# Designing a minibinder for a STAS/SEC14 domain

A phenylalanine juts from a helix of the target, a STAS/SEC14 domain-containing protein from Archangiaceae, and meets three helices of an 85-residue minibinder.

Target sequence: MSAIRRETLACGTVRLSSERCSFTYLRPRPGVVFMRIVGTDKGEFGTAPMDELREDLSRYSPIELFIEMDEITGANLPVQEAWTAWFNTHRPALKSVSILTRSKFMHFTAEVVKFFSRTGELIRVYLEPRPFEEALQRAAPDFPGLEAARKPGP

Starting binder: MKEELEILISLVKILLGAPINHPNADERYKNLRGILKALKKRLKTDDEEKKKKYEKEIKYFYKRLIKLIYSDEDQEEILKQFDEN

That residue is Phe108, which shares a hydrophobic ridge with the target's Phe105, Val112, Phe115 and Phe116. All structures and binding effects here are inferred by computation, not observed. Each mutant alters the baseline, meaning the best binder so far, and its mutations are kept only where stated.

## Ile7Arg, Leu8Lys and Glu55Asp

Problem: Ile7 touches target Glu111, Leu8 lies along the ridge, and Glu55 pairs with target Arg118. What follows from two new positive charges and a shorter acid?

Solution: The modelled interface deteriorates sharply, and no reliable pose emerges. Burying lysine against the ridge is one plausible cost.

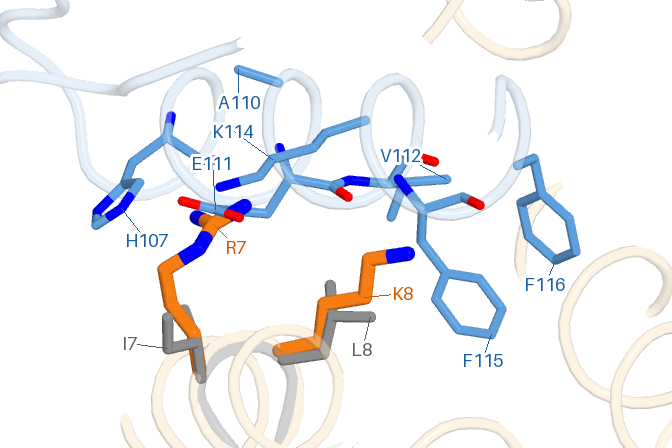
Leu8Lys and Ile7Arg on the baseline pose, with old side chains gray, new ones orange, and target residues, including Glu111, Val112 and Phe115, blue. The close-ups each come from a single predicted structure, whose polar contacts are dashed; the text goes by what most predictions agree on, which may be fewer bonds.

## Tyr62Ser

Problem: Tyr62 hydrogen-bonds to target Gln80 and rests against Phe108 and Val112. Can serine's hydroxyl stand in?

Solution: The modelled interface deteriorates severely, leaving the binder's placement uncertain. Serine probably neither fills the space nor reaches Gln80.

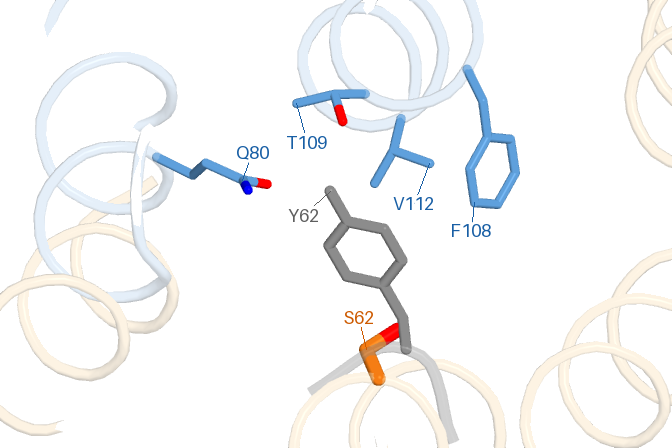
Tyr62Ser on the baseline pose, beside target Gln80, Phe108 and Val112.

## Leu11Gln, Glu55Ala and Ile58Thr

Problem: On the target, Leu11 touches His107, Phe108 and Glu111, Glu55 meets Phe115 and Arg118, and Ile58 meets Phe116. How do these replacements fare?

Solution: The modelled interface deteriorates greatly, with no dependable pose. Polar groups at 11 and 58 may suit their aromatic neighbours poorly.

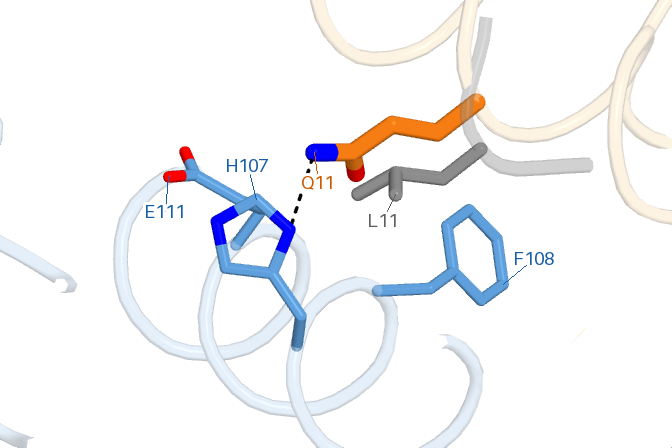
Leu11Gln beside target His107, Phe108 and Glu111.

## Lys41Gly, Tyr62Ser and Gln75Pro

Problem: Lys41 has no lasting target contact, while Gln75 touches target Lys42. What if both change alongside Tyr62?

Solution: Again the modelled interface deteriorates sharply and the pose is unresolved. Tyr62Ser could account for this, though glycine and proline also tend to destabilize helices.

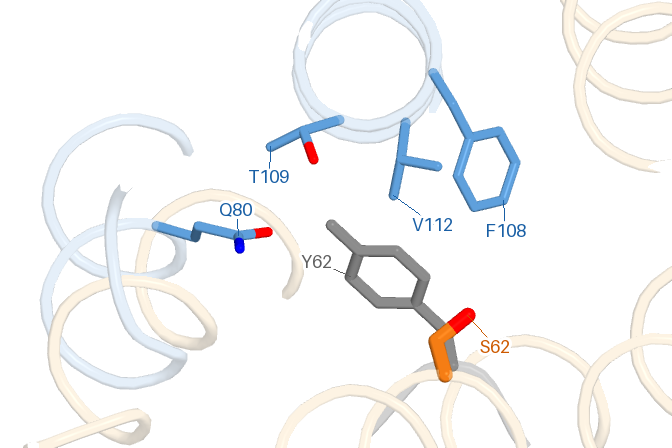
Tyr62Ser on the baseline pose, near target Gln80 and Phe108.

## Glu55Trp

Problem: Glu55 lies against target Phe115 and forms a salt bridge with Arg118. Does a large aromatic ring belong here?

Solution: The modelled interface deteriorates badly, without a credible pose. Added bulk or the lost negative charge may be responsible.

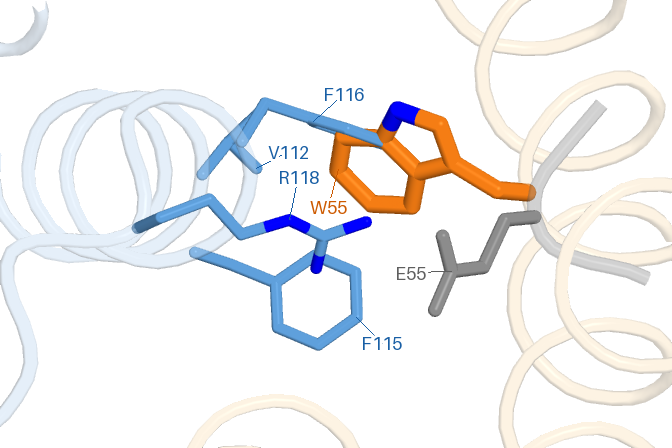
Glu55Trp on the baseline pose, near target Phe115, Phe116 and Arg118.

## Glu55Lys, Tyr70Phe and Gln75His

Problem: Glu55 pairs with target Arg118, Tyr70 hydrogen-bonds to the backbone of target Ala75, and Gln75 touches target Lys42. What happens when all three change?

Solution: The modelled interface deteriorates steeply. Lys55 and Phe70 still touch the target, but the salt bridge and hydrogen bond vanish, and His75 only grazes Lys42. The polar losses likely contribute.

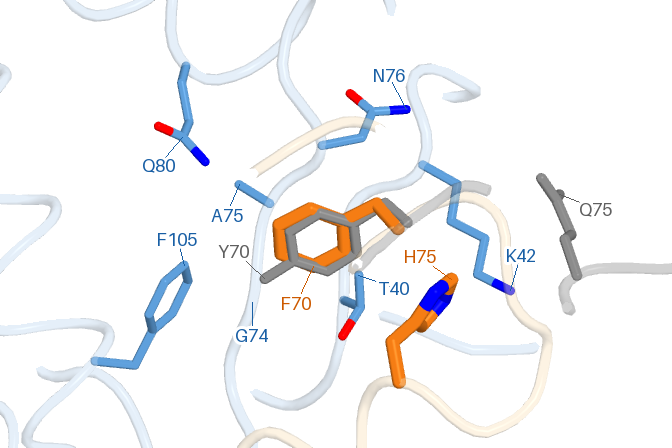
Tyr70Phe and Gln75His near target Thr40, Lys42 and Ala75.

## Tyr62Phe

Problem: Tyr62 offers a hydroxyl to target Gln80 and a ring to the ridge. Is the ring enough?

Solution: No, the modelled interface deteriorates greatly. Phe62 keeps the same neighbours and adds target Thr109, which points to the missing hydrogen bond as the cause.

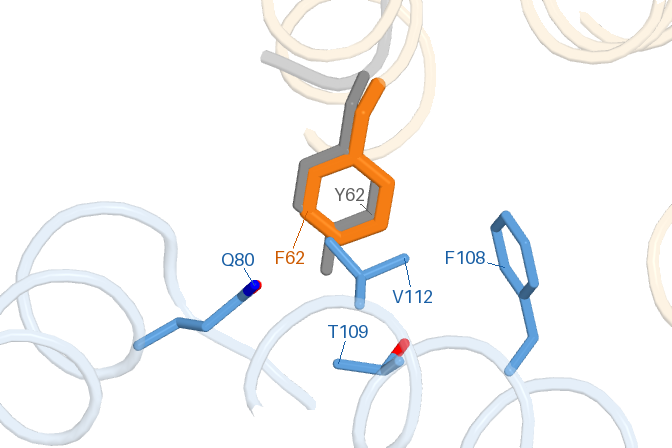
Tyr62Phe among target Gln80, Phe108, Thr109 and Val112.

## Leu15Phe, Arg28Met and Ile66Gln

Problem: Leu15 and Ile66 both touch target Phe105, while Arg28 has no steady partner on the target. How does this combination fare?

Solution: The modelled interface deteriorates severely, and no clear pose remains. Crowding at 15 or a buried amide at 66 could explain it.

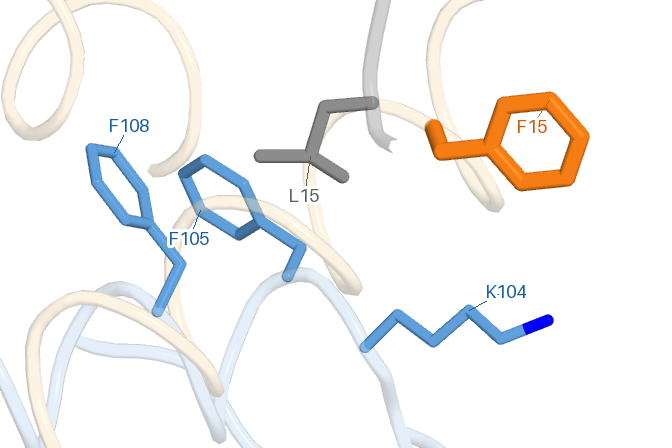
Leu15Phe on the baseline pose, beside target Lys104, Phe105 and Phe108.

## Leu8Met, Ile35Leu and Lys63Glu

Problem: Leu8 and Ile35 touch target Phe108, and Lys63 pairs with target Glu81. What do two hydrophobic swaps and a charge reversal do?

Solution: The modelled interface deteriorates sharply. Met8 and Leu35 keep their partners, but Glu63 now faces the negative Glu81. Repulsion is a likely contributor, although Leu15 also loses touch with Phe108.

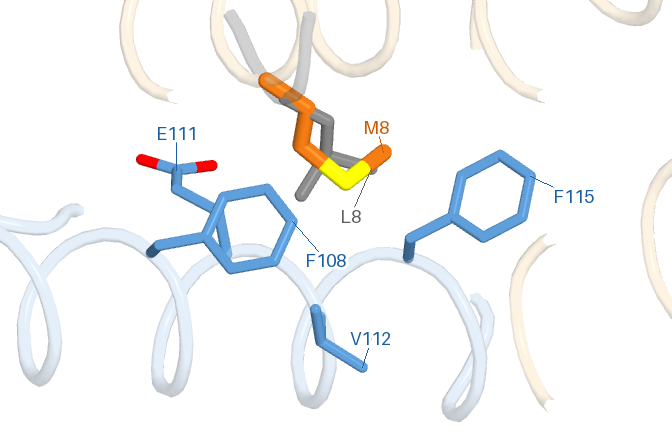
Leu8Met against target Phe108, Glu111, Val112 and Phe115.

## Glu4Pro

Problem: Glu4 only brushes target Lys114, Phe115 and Gly120. Can it become proline?

Solution: The modelled interface deteriorates greatly, with no trustworthy pose. Such faint contacts hardly explain this; proline may distort the binder's first helix.

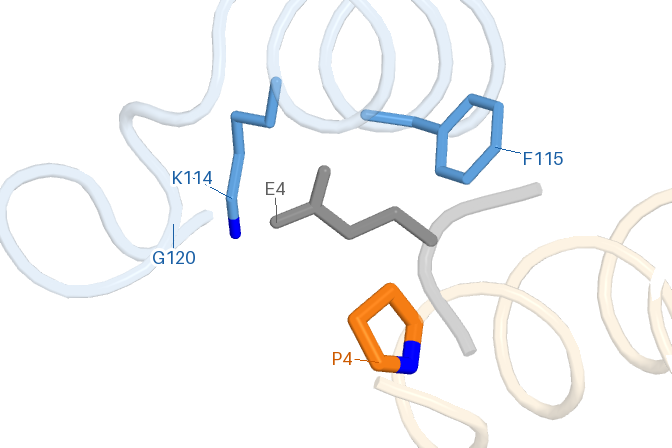
Glu4Pro near target Lys114, Phe115 and Gly120.

## Leu8Ile

Problem: Leu8 sits among target Phe108, Glu111, Val112 and Phe115. How does its isomer fit?

Solution: The modelled interface deteriorates steeply and placement becomes uncertain. Branching next to the backbone probably gives an unsuitable shape.

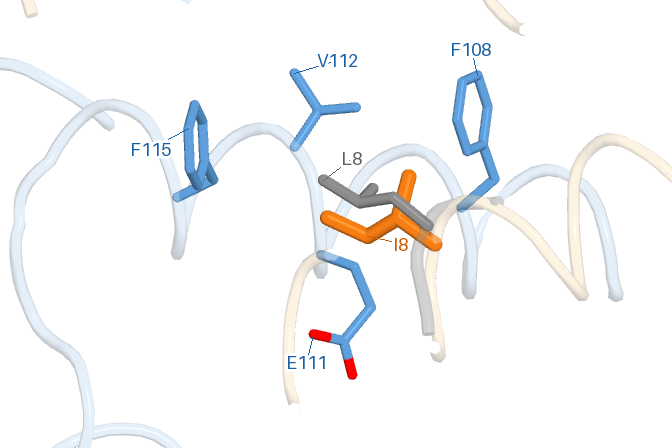
Leu8Ile on the baseline pose, among target Phe108, Val112 and Phe115.

## Leu8Ala

Problem: What if Leu8, in that same stretch of ridge, is trimmed to alanine?

Solution: Here too the modelled interface deteriorates severely, without a settled pose. A methyl group likely leaves a gap.

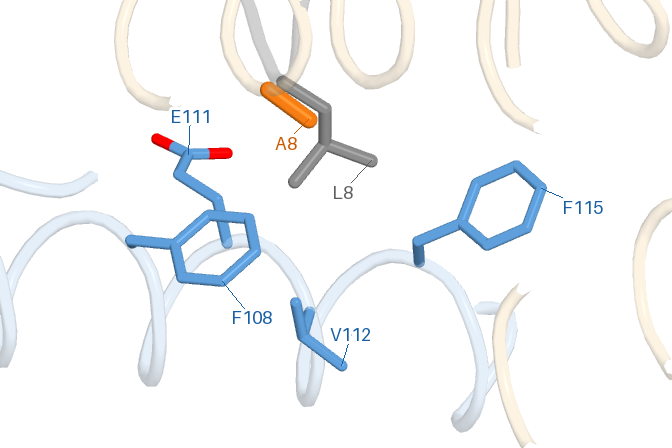
Leu8Ala on the baseline pose, facing target Phe108, Val112 and Phe115.

## Tyr62Ile

Problem: Can an aliphatic side chain replace Tyr62 against target Gln80, Phe108 and Val112?

Solution: The modelled interface deteriorates sharply. Ile62 still meets the ridge but loses Gln80, again suggesting that hydrophobic contact alone is insufficient.

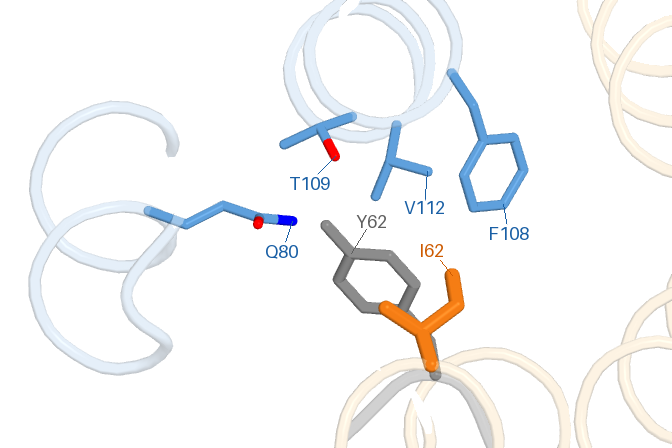
Tyr62Ile near target Gln80, Phe108 and Val112.

## Lys59Leu

Problem: Lys59, on the binder's third helix, leans on target Phe116. What does leucine do there?

Solution: The modelled interface improves, and this mutant becomes the baseline. Leu59 touches the same ring, so no new contact explains the gain. An uncharged hydrocarbon presumably suits that surface better.

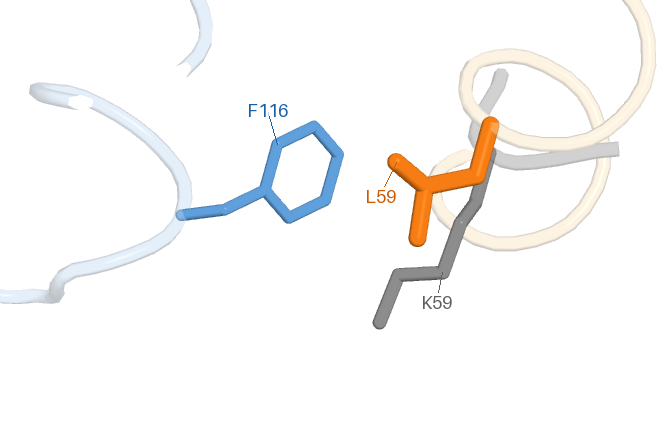
Lys59Leu beside target Phe116.

## Ile7Phe, Leu59Phe and Tyr62Leu

Problem: Ile7, Leu59 and Tyr62 meet target Glu111, Phe116 and Gln80, respectively. What comes of adding two rings and removing one?

Solution: The modelled interface deteriorates greatly, yielding no reliable pose. Losing Tyr62 may suffice, so the new rings cannot be judged separately.

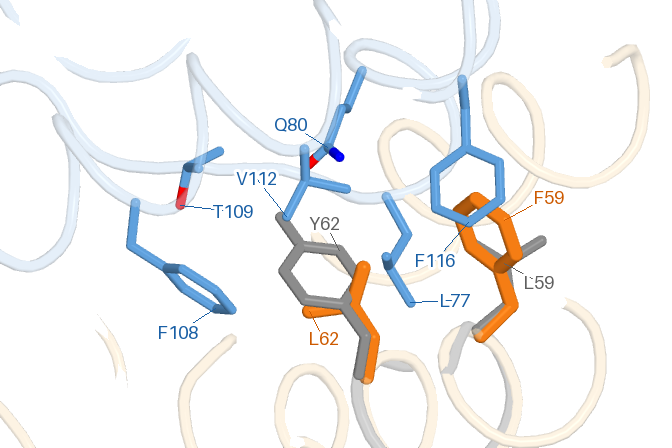
Tyr62Leu and Leu59Phe on the baseline pose, near target Gln80, Phe108 and Phe116.

## Leu15Asp, Asp74Thr and Leu79Phe

Problem: Leu15 touches target Lys104, Phe105 and Phe108, whereas Asp74 and Leu79 lack steady target contacts. How does this mutant fare?

Solution: The modelled interface deteriorates. Asp15 merely skims Phe108, and Thr74 and Phe79 stay unengaged. Lost hydrophobic cover at 15 is the likeliest reason.

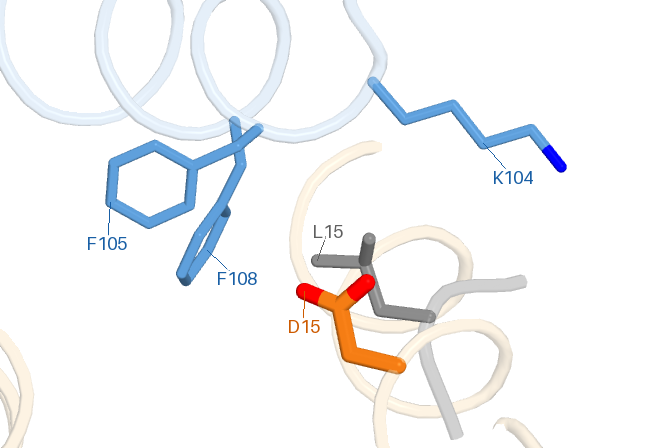
Leu15Asp near target Lys104, Phe105 and Phe108.

## Glu4Gln, Ile7Val and Leu8Met

Problem: In this baseline, Glu4 touches target Lys114 and lies near the like-charged Glu121. Ile7 meets target Glu111, and Leu8 meets the ridge. What do these first-helix mutations bring?

Solution: The modelled interface improves, and all three join the baseline. Gln4 adds target Phe115, Val7 keeps Glu111, and Met8 stays on the ridge while leaving Glu111. Farther off, binder Glu76 and Leu79 gain target Ile72 and Phe105, respectively. Reduced repulsion may help, but no mutation can be credited alone.

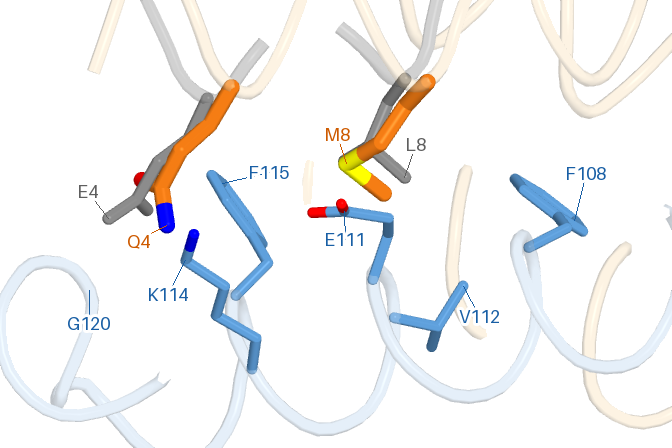
Leu8Met and Glu4Gln near target Phe108, Lys114 and Phe115.

## Gln4Val, Lys63Arg and Ile69Val

Problem: On the target, Gln4 touches Lys114 and Phe115, Lys63 pairs with Glu81, and Ile69 meets Phe105. How do two valines and an arginine compare?

Solution: The modelled interface deteriorates. All three positions keep their partners, so local contacts offer little explanation. Elsewhere, binder Asp83 loses a hydrogen bond to the backbone of target Lys104.

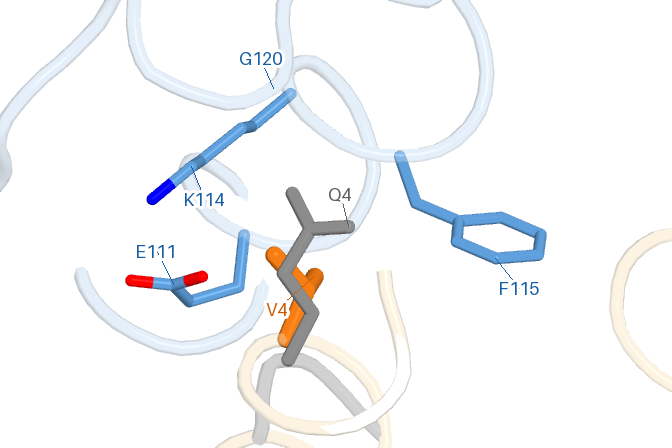
Gln4Val beside target Lys114 and Phe115.

## Ile35Trp, Phe82Trp and Asn85Tyr

Problem: Ile35 touches target Phe108, Phe82 touches target Phe105, and Asn85 grazes target Lys104. What do larger side chains do?

Solution: The modelled interface deteriorates severely, with no convincing pose. The tryptophans may overcrowd the ridge or the binder's core.

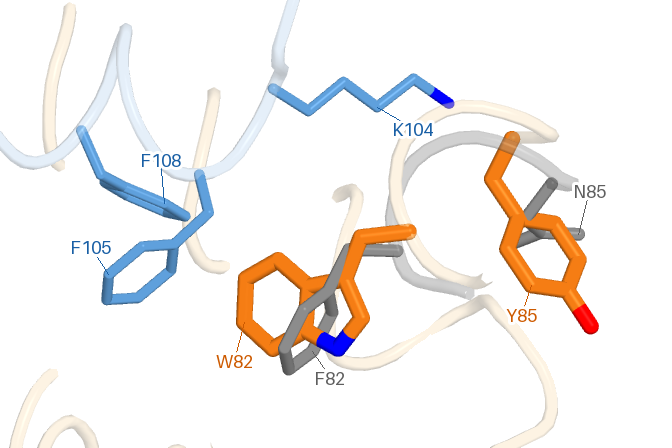
Phe82Trp and Asn85Tyr near target Lys104, Phe105 and Phe108.

## What this target wants

The best design carries Glu4Gln, Ile7Val, Leu8Met and Lys59Leu, and its modelled interface improves greatly on the starting one.

Final binder: MKEQLEVMISLVKILLGAPINHPNADERYKNLRGILKALKKRLKTDDEEKKKKYEKEILYFYKRLIKLIYSDEDQEEILKQFDEN

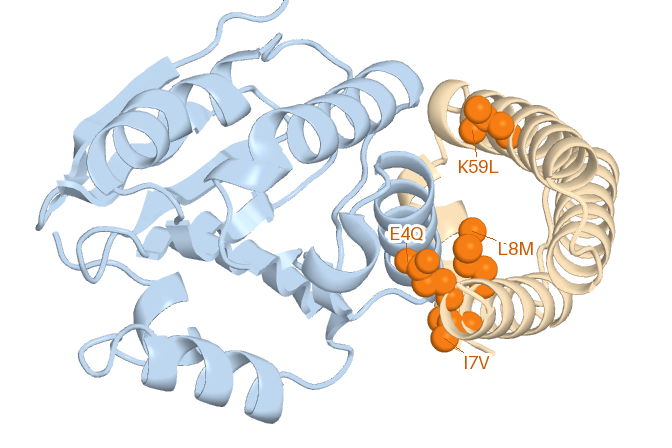
The final complex, with the target pale blue, the binder pale orange and the mutated side chains as orange spheres.

The predictions favor closely fitted hydrophobic cover along the ridge. Binder positions 8, 11, 12, 15 and 35 surround target Phe108, positions 65, 66, 69, 79 and 82 cover target Phe105, and positions 58 and 59 meet target Phe116. Leucine is preferred to lysine at 59, and position 8 suits leucine or, alongside Gln4 and Val7, methionine.

They also favor specific polar partners, most clearly Tyr62, whose ring meets the ridge while its hydroxyl reaches target Gln80. Combined mutants give more tentative support to Tyr70 at the backbone of target Ala75, lysine at 63 opposite target Glu81, and neutral glutamine at 4. Glutamate remains the preferred residue at 55, although its salt bridge is absent from the final model.

The predictions argue against replacing Tyr62, putting alanine or isoleucine at 8, or placing proline at 4 or tryptophan at 55. Less directly, they discourage charged, polar or oversized replacements for the hydrophobic side chains on the ridge.